# Shaping a minibinder for glutamyl-tRNA amidotransferase

The target is glutamyl-tRNA amidotransferase from *Burkholderia ubonensis*.

Target sequence: MTTLIERIRQDALAARKARETEKGTFLITLLAEAAKVGKDDGNRESTDAEVTAVIKKFIKNTDETLRALGDKAPESRARLEAELAILQAYLPRQATEDEVRASVARYVAELLERNPKQMGVVMGKLNAEFDGNFDKGLASKLVKEALAG

Starting binder: GVDFEKIDEDLDLILEVFEEVKKEFPDSDLNTPENFFHFFYYRGRPDLANISNEDYDRLKALVKERYKELQ

The two are predicted to dock like this:
């Protein structure tokens, strides 16, 4: 079983071997940031959860910058879009809005009584189904609406 | 070495994008000019990947100084 940080390390090496200089440089930067978490906490290897948190931070910052950048600096936009795609490939697949809607409808239909107290029950079922890989704000809104109606 | 003159020429665009991030995403981790510079400009450049701590500190100072001038 290959840890997430070891996957990143091997991908960085592969990019260097393939002469993909920009990708290689980006992955080395990601690796350094990911490794820093465990190194700063007892000089240990970073866990998959810690590495995932670093990747999510990179994605959030990249998304914010892409939105602010708009049509300015198209080369920078292209670079950030490529980096975003690289980052997303390391994360588990996120449930789509349609998948969340379908599951919410199913779980609410299974309830004996539809009332707001059931919010936690439905959210718990969604978390179990998707292993936490869904937009929790979207899900919460959908569950609240379904329980009201 | 680090081409400080070229970076100085790029700073106006960098800080223009920063102002949009600051405006649109006020809770962002990127809401200082030096943090945005690090993320947007420094991190994506192979030519800057191994610069000294002294040169990196000088880059941060340039970013802060230019930002004050644009205020």
């Amino acid at each position: 079983m290959t840890t997430l940080i070891e996957r990143i390390r091997q991908d960085a090496l592969a990019a260097r071997k393939a002469r993909e200089t920009e990708k290689g440089t980006f992955l080395i930067t990601l690796l350094a940031e990911a490794a820093k978490v465990g190194k700063d906490d007892g000089n240990r290897e970073s866990t998959d959860a810690e590495v995932t948190a670093v990747i999510k931070k990179f994605i959030k910052n990249t998304d914010e910058t892409l939105r602010a950048l708009g049509d300015k600096a198209p080369e920078s936009r292209a670079r950030l879009e490529a980096e975003l795609a690289i980052l997303q490939a390391y994360l588990p697949r996120q449930a789509t809005e349609d998948e969340v809607r379908a599951s919410v409808a199913r779980y609410v239909a299974e309830l004996l009584e539809r009332n707001p107290k059931q919010m936690g029950v439905v959210m718990g079922k969604l978390n179990a189904e998707f292993d936490g890989n869904f937009d929790k704000g979207l899900a919460s809104k959908l569950v609240k609406e379904a329980l009201a109606g | 070495g680090v081409d400080f003159e070229k970076i100085d020429e790029d700073l106006d665009l960098i800080l223009e994008v920063f102002e949009e991030v600051k405006k649109e995403f006020p809770d962002s981790d990127l809401n200082t000019p030096e943090n945005f510079f690090h993320f947007f400009y420094y991190r994506g450049r192979p030519d800057l990947a191994n610069i000294s701590n002294e040169d990196y500190d000088r880059l941060k100072a340039l970013v802060k100084e230019r930002y004050k001038e644009l205020q």

All structures and shifts in binding described here are computed, and none has been checked by experiment.

## Helix 1 and the loops

Is E20D a gain, a loss or neutral for binding? Neutral, by prediction. In binder helix 1, E20 rests against target A68, whereas the shorter aspartate forms a salt bridge with target K72. Binder V17 also loses A68, so the effects may cancel. The starting design remains the running best.

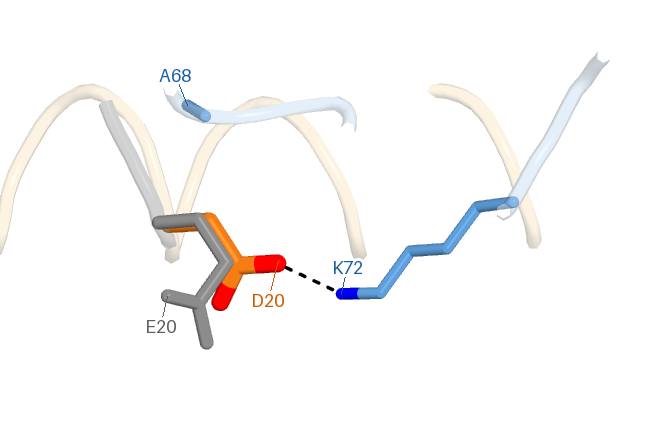
E20D beside target A68 and K72, with the old side chain gray, the new one orange and target residues blue. In every panel, a dashed line is a polar contact in that particular model; the text follows the consensus of the predictions, so the two can differ.

Suppose we swap in V21Y and R43M: is that an upgrade? No, a large predicted downgrade. In the running best, helix 1's V21 touches target A68, and loop residue R43 lies against target T29 and F58. The candidate has no reliable placement on the target, and neither change can be blamed alone.

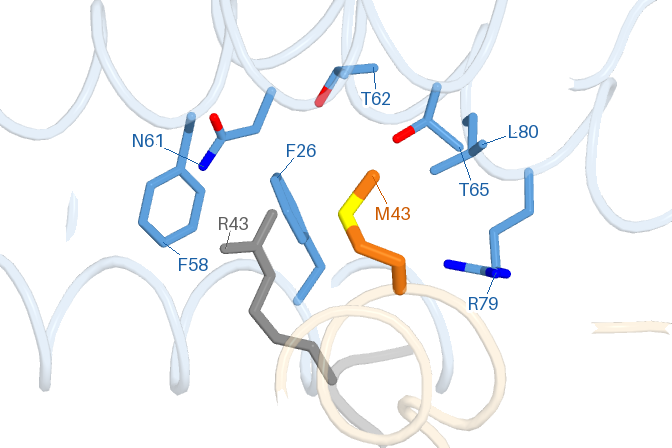
R43M laid onto the earlier design's pose, near target F26, F58 and R79.

Is E16D beneficial, detrimental or neutral? It is predicted to be neutral. This helix 1 side chain stops lying along target K72 but keeps its salt bridge to it, suggesting that a shorter acid suffices here.

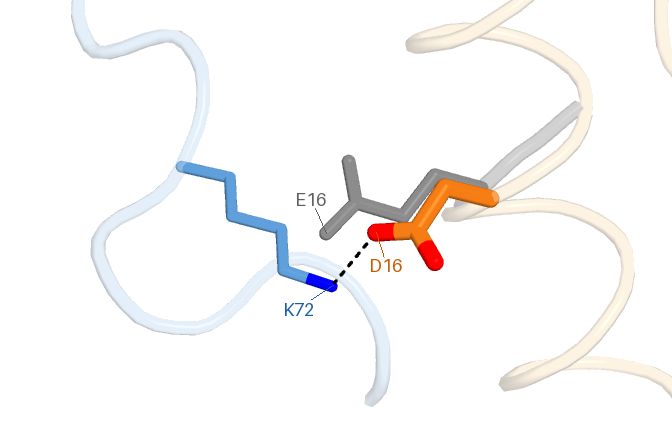
E16D beside target K72.

Do F25D and S28Y leave binding unchanged? No, predicted binding drops sharply. In the loop after helix 1, F25 leans on target E64 and R67, while S28 hydrogen-bonds to E64. An acid near E64 or a bulky ring replacing serine could each be harmful, but the modelled complex is too uncertain to tell.

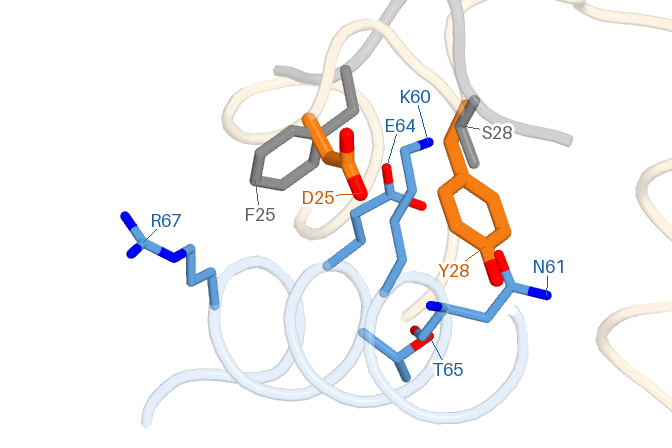
F25D and S28Y laid onto the earlier design's pose, near target E64 and R67.

## The helices facing target T65 to L80

Do E24H and F40V weaken or strengthen the association? They weaken it, as computed. Helix 1's E24 only grazes target R67 and A68, and histidine finds no lasting contact. In helix 2, V40 keeps target T65 and a backbone hydrogen bond to R79, but gives up the ring's contacts with L69, S76 and L80. Binder F39 also loses T65 and L80. Lost nonpolar packing is a plausible cause, though the changes come together.

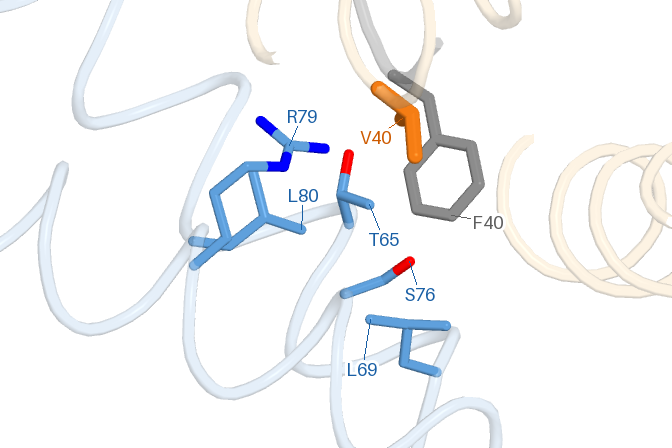
F40V among target T65, L69, S76, R79 and L80.

Would you call V17I a gain, a loss or neutral? A predicted gain. On helix 1, valine touches target A68 and L69, while isoleucine touches only L69. Its extra carbon may fit that leucine better, although the contacts alone do not explain the improvement. V17I is carried forward into the running best.

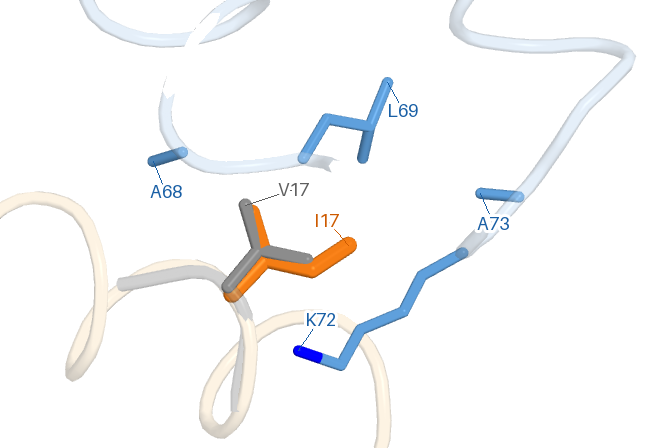
V17I near target A68, L69, K72 and A73.

Suppose we now swap in I17F: is that an upgrade? No, a steep downgrade in predicted binding. The ring keeps target L69 and reaches K72 and A73, while binder E16 stops resting against K72. It may crowd a site better suited to a branched aliphatic side chain. Touching more residues need not mean fitting better.

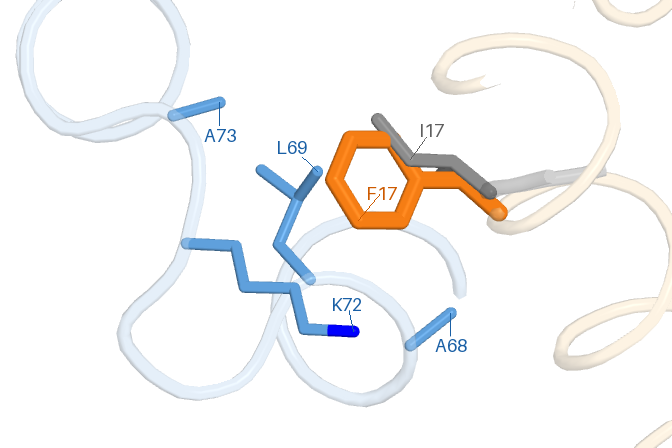
I17F near target L69, K72 and A73.

Which word fits L13E with V21L: beneficial, detrimental or neutral? Strongly detrimental, by prediction. In the running best, these helix 1 residues touch target K72 and A68, respectively. The candidate yields no trustworthy pose, so we cannot tell whether the new charge, the added bulk or both are responsible.

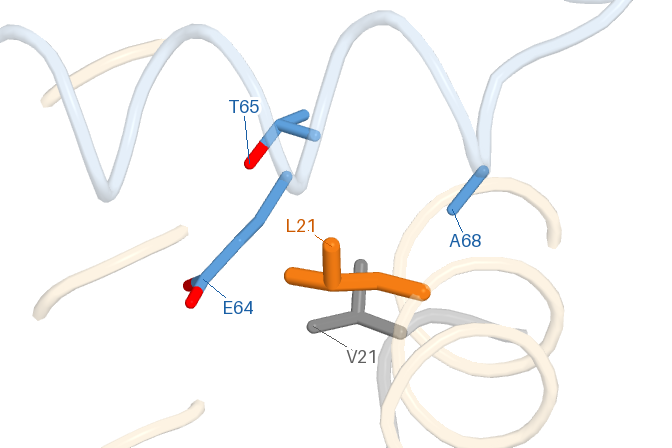
V21L laid onto the earlier design's pose, near target E64, T65 and A68.

## From the end of helix 1 into helix 2

Do F25N and V63A leave binding unchanged? No, it is expected to fall a long way. Asparagine lacks the broad ring that covers target E64 and R67, while V63, in binder helix 3, has no stable target contact and could matter through folding. With no dependable pose, both explanations remain guesses.

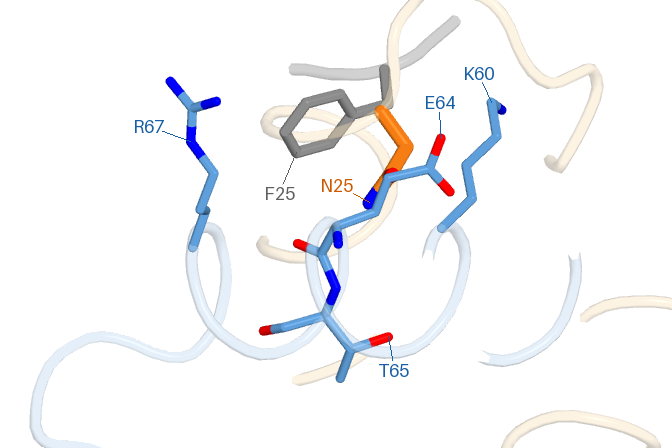
F25N laid onto the earlier design's pose, near target E64 and R67.

Does F36Y weaken or strengthen the association? It greatly weakens the predicted association. Helix 2's F36 rests on target T65, and tyrosine hydrogen-bonds to it instead. Meanwhile binder E16, V21 and F39 lose their packing against target K72, A68 and T65, respectively. Making room for the hydroxyl may unsettle the wider interface.

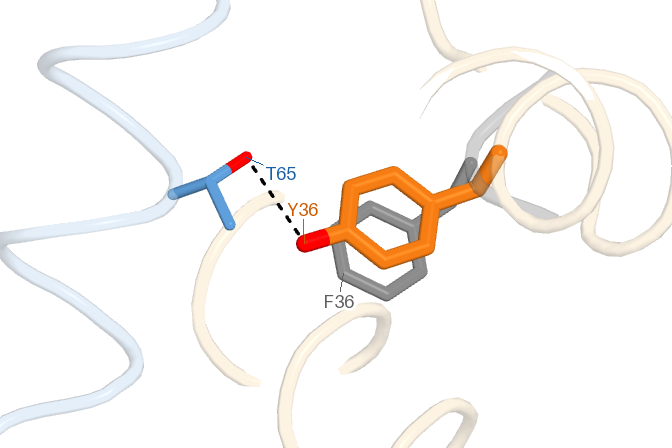
F36Y beside target T65.

Is F25L a gain, a loss or neutral? A large computed loss, and the binder's placement becomes uncertain. Here the loop position changes alone. Leucine is still nonpolar, so the ring's size or flat face probably matters for lying against the carbon stretches of target E64 and R67.

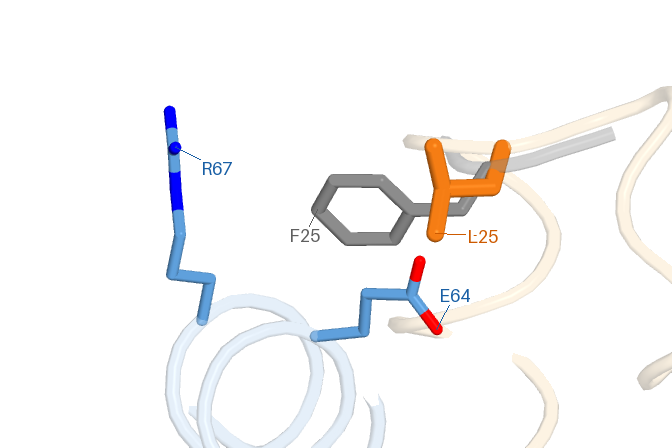
F25L laid onto the earlier design's pose, near target E64 and R67.

Would swapping in F36H be an upgrade? No, a major predicted downgrade. The smaller, more polar ring only brushes target T65, where phenylalanine sits snugly. Taken with the tyrosine result, this suggests that helix 2 needs a fully nonpolar ring here.

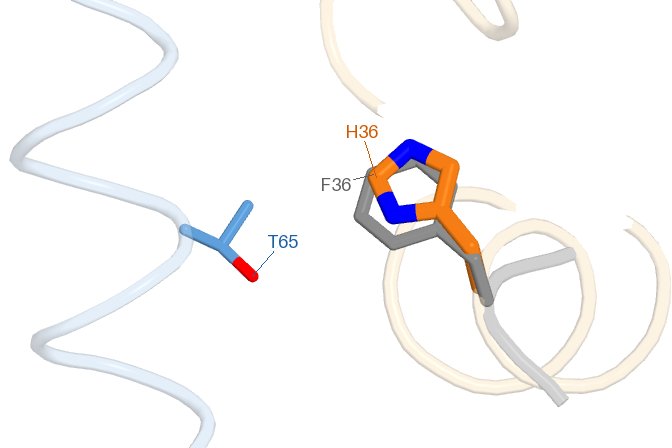
F36H beside target T65.

Is E24P beneficial, detrimental or neutral? Severely detrimental, as modelled. Binder E24 hardly meets target R67 and A68, yet with proline the candidate cannot be placed reliably. Proline lacks the backbone hydrogen that helices use for bonding, so it may distort the end of helix 1 and displace the neighbouring F25.

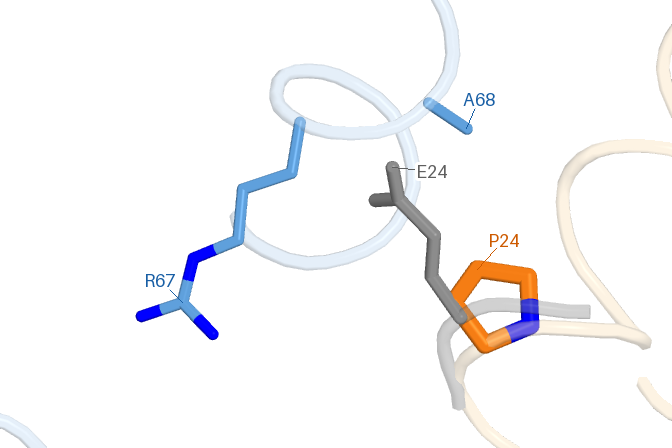
E24P near target R67 and A68.

Do V2I and L30N leave binding unchanged? No, predicted binding goes down. Loop position 2 has no lasting target contact with either side chain. In the loop after helix 1, L30 lies against target N61, which asparagine merely skims, and binder F39 loses target L80. Losing leucine's packing is the likelier cause, though it is not tested alone.

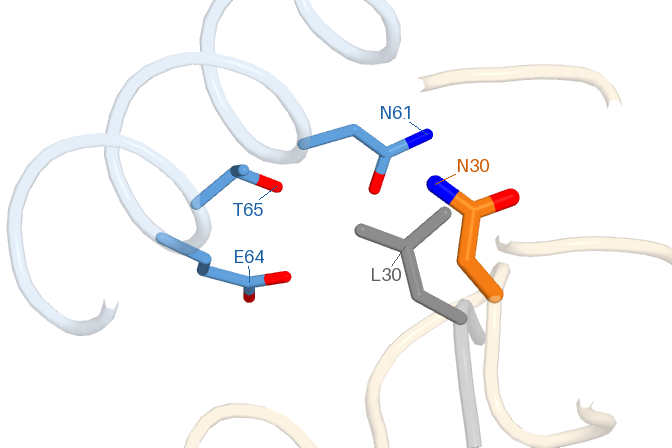
L30N near target N61, E64 and T65.

Does F25R weaken or strengthen the association? It is predicted to weaken it markedly. Arginine forms a salt bridge with target E64, but gives up the ring's contact with R67 and brings its positive charge against target K60. Binder S28 loses its hydrogen bond to E64, and V21 loses target A68. Repulsion and lost contacts seem to outweigh both that bridge and another from binder E24 to R67.

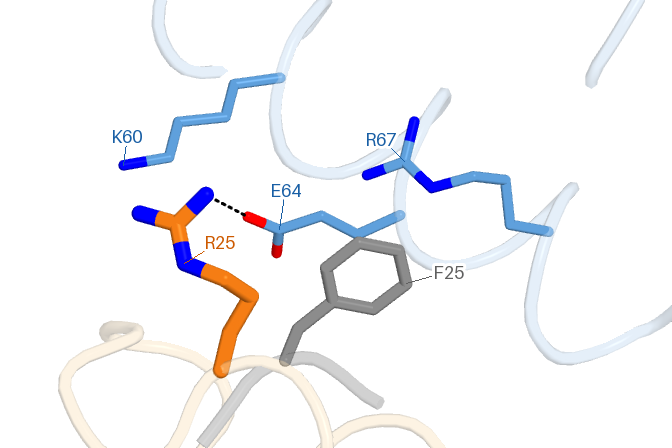
F25R among target K60, E64 and R67.

Would you call E24V a gain, a loss or neutral? Neutral, as computed. Glutamate only grazes target R67 and A68, and valine makes no consistent contact, so there is apparently little to lose. This fits the idea that proline's trouble lies in the backbone.

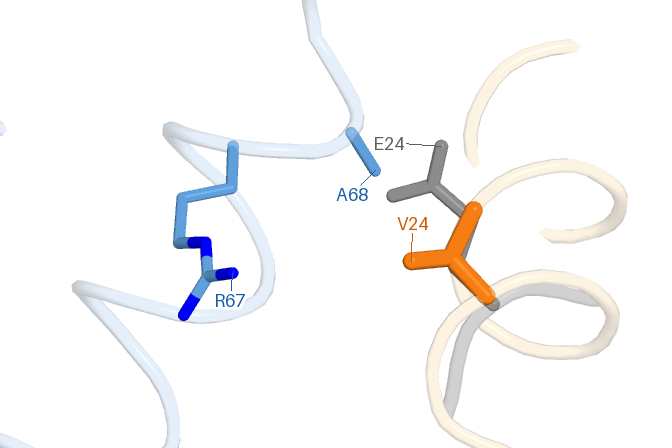
E24V near target R67 and A68.

Suppose we swap in F25K and L30Q: is that an upgrade? No, predicted binding is far poorer. Flexible polar side chains replace the loop's ring against target E64 and R67 and its leucine against target N61. No credible pose emerges, so lost packing is only an inference, and the two changes cannot be separated.

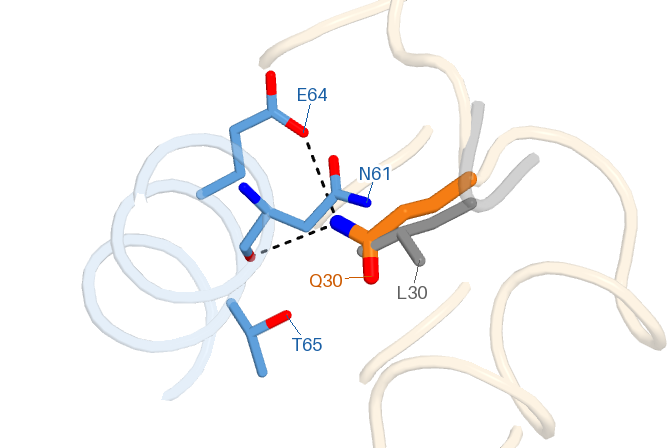
L30Q near target N61, E64 and T65.

Is V21L with F40Y beneficial, detrimental or neutral? Strongly beneficial, by prediction, and both changes are carried forward. In helix 2, tyrosine keeps the ring's contacts with target T65, L69, S76 and L80 and the backbone hydrogen bond to R79, while adding a hydrogen bond to S76. In helix 1, position 21 trades target A68 for E64, I17 regains A68, and E24 forms a salt bridge with target R67.

There are apparent costs: binder F39 loses target T65 and L80, and binder R43 leaves target F58 and nears the like-charged R79. Adding a hydrogen bond without sacrificing the ring's packing may help, as may leucine's longer reach, but neither change earns the credit alone.

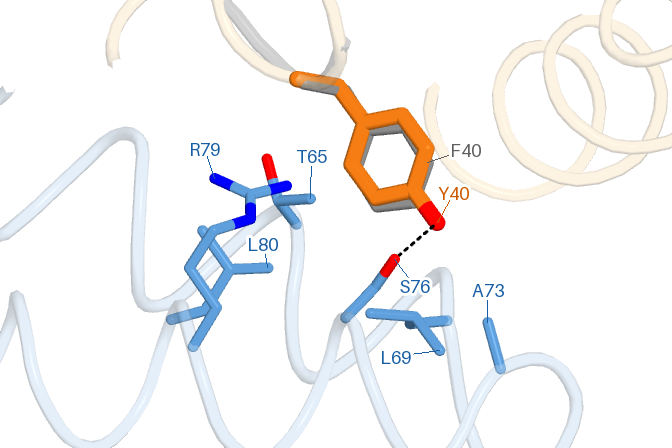
F40Y among target T65, L69, S76, R79 and L80.

## The whole interface

The best design overall carries V17I, V21L and F40Y. It is predicted to bind far better than the starting design, and its interface is modelled with confidence.

Final binder: GVDFEKIDEDLDLILEIFEELKKEFPDSDLNTPENFFHFYYYRGRPDLANISNEDYDRLKALVKERYKELQ

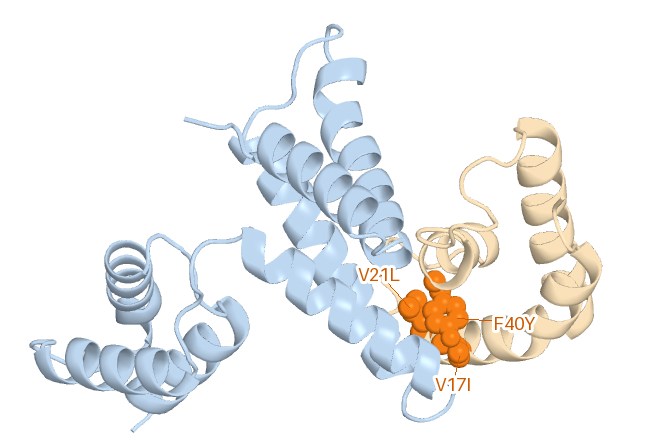
The final complex, with the target pale blue, the binder pale orange and side chains that differ from the start as orange spheres.

So what does this target want? The predictions favor closely fitted, largely nonpolar side chains along target N61 to L69. On the binder, that means isoleucine at 17, phenylalanine at 25 and 36, and probably leucine at 30. They also favor leucine at 21 together with tyrosine at 40, whose ring meets target L69 and L80 while it hydrogen-bonds to S76. The binder's acids look more forgiving, with aspartate accepted at 16 or 20 and valine at 24.

The predictions argue against a bulky ring at 17, proline at 24, a more polar ring at 36, and removing the ring at 25 or, less certainly, at 40. They give no reward for a new hydrogen bond or salt bridge that comes at the cost of a ring's own packing.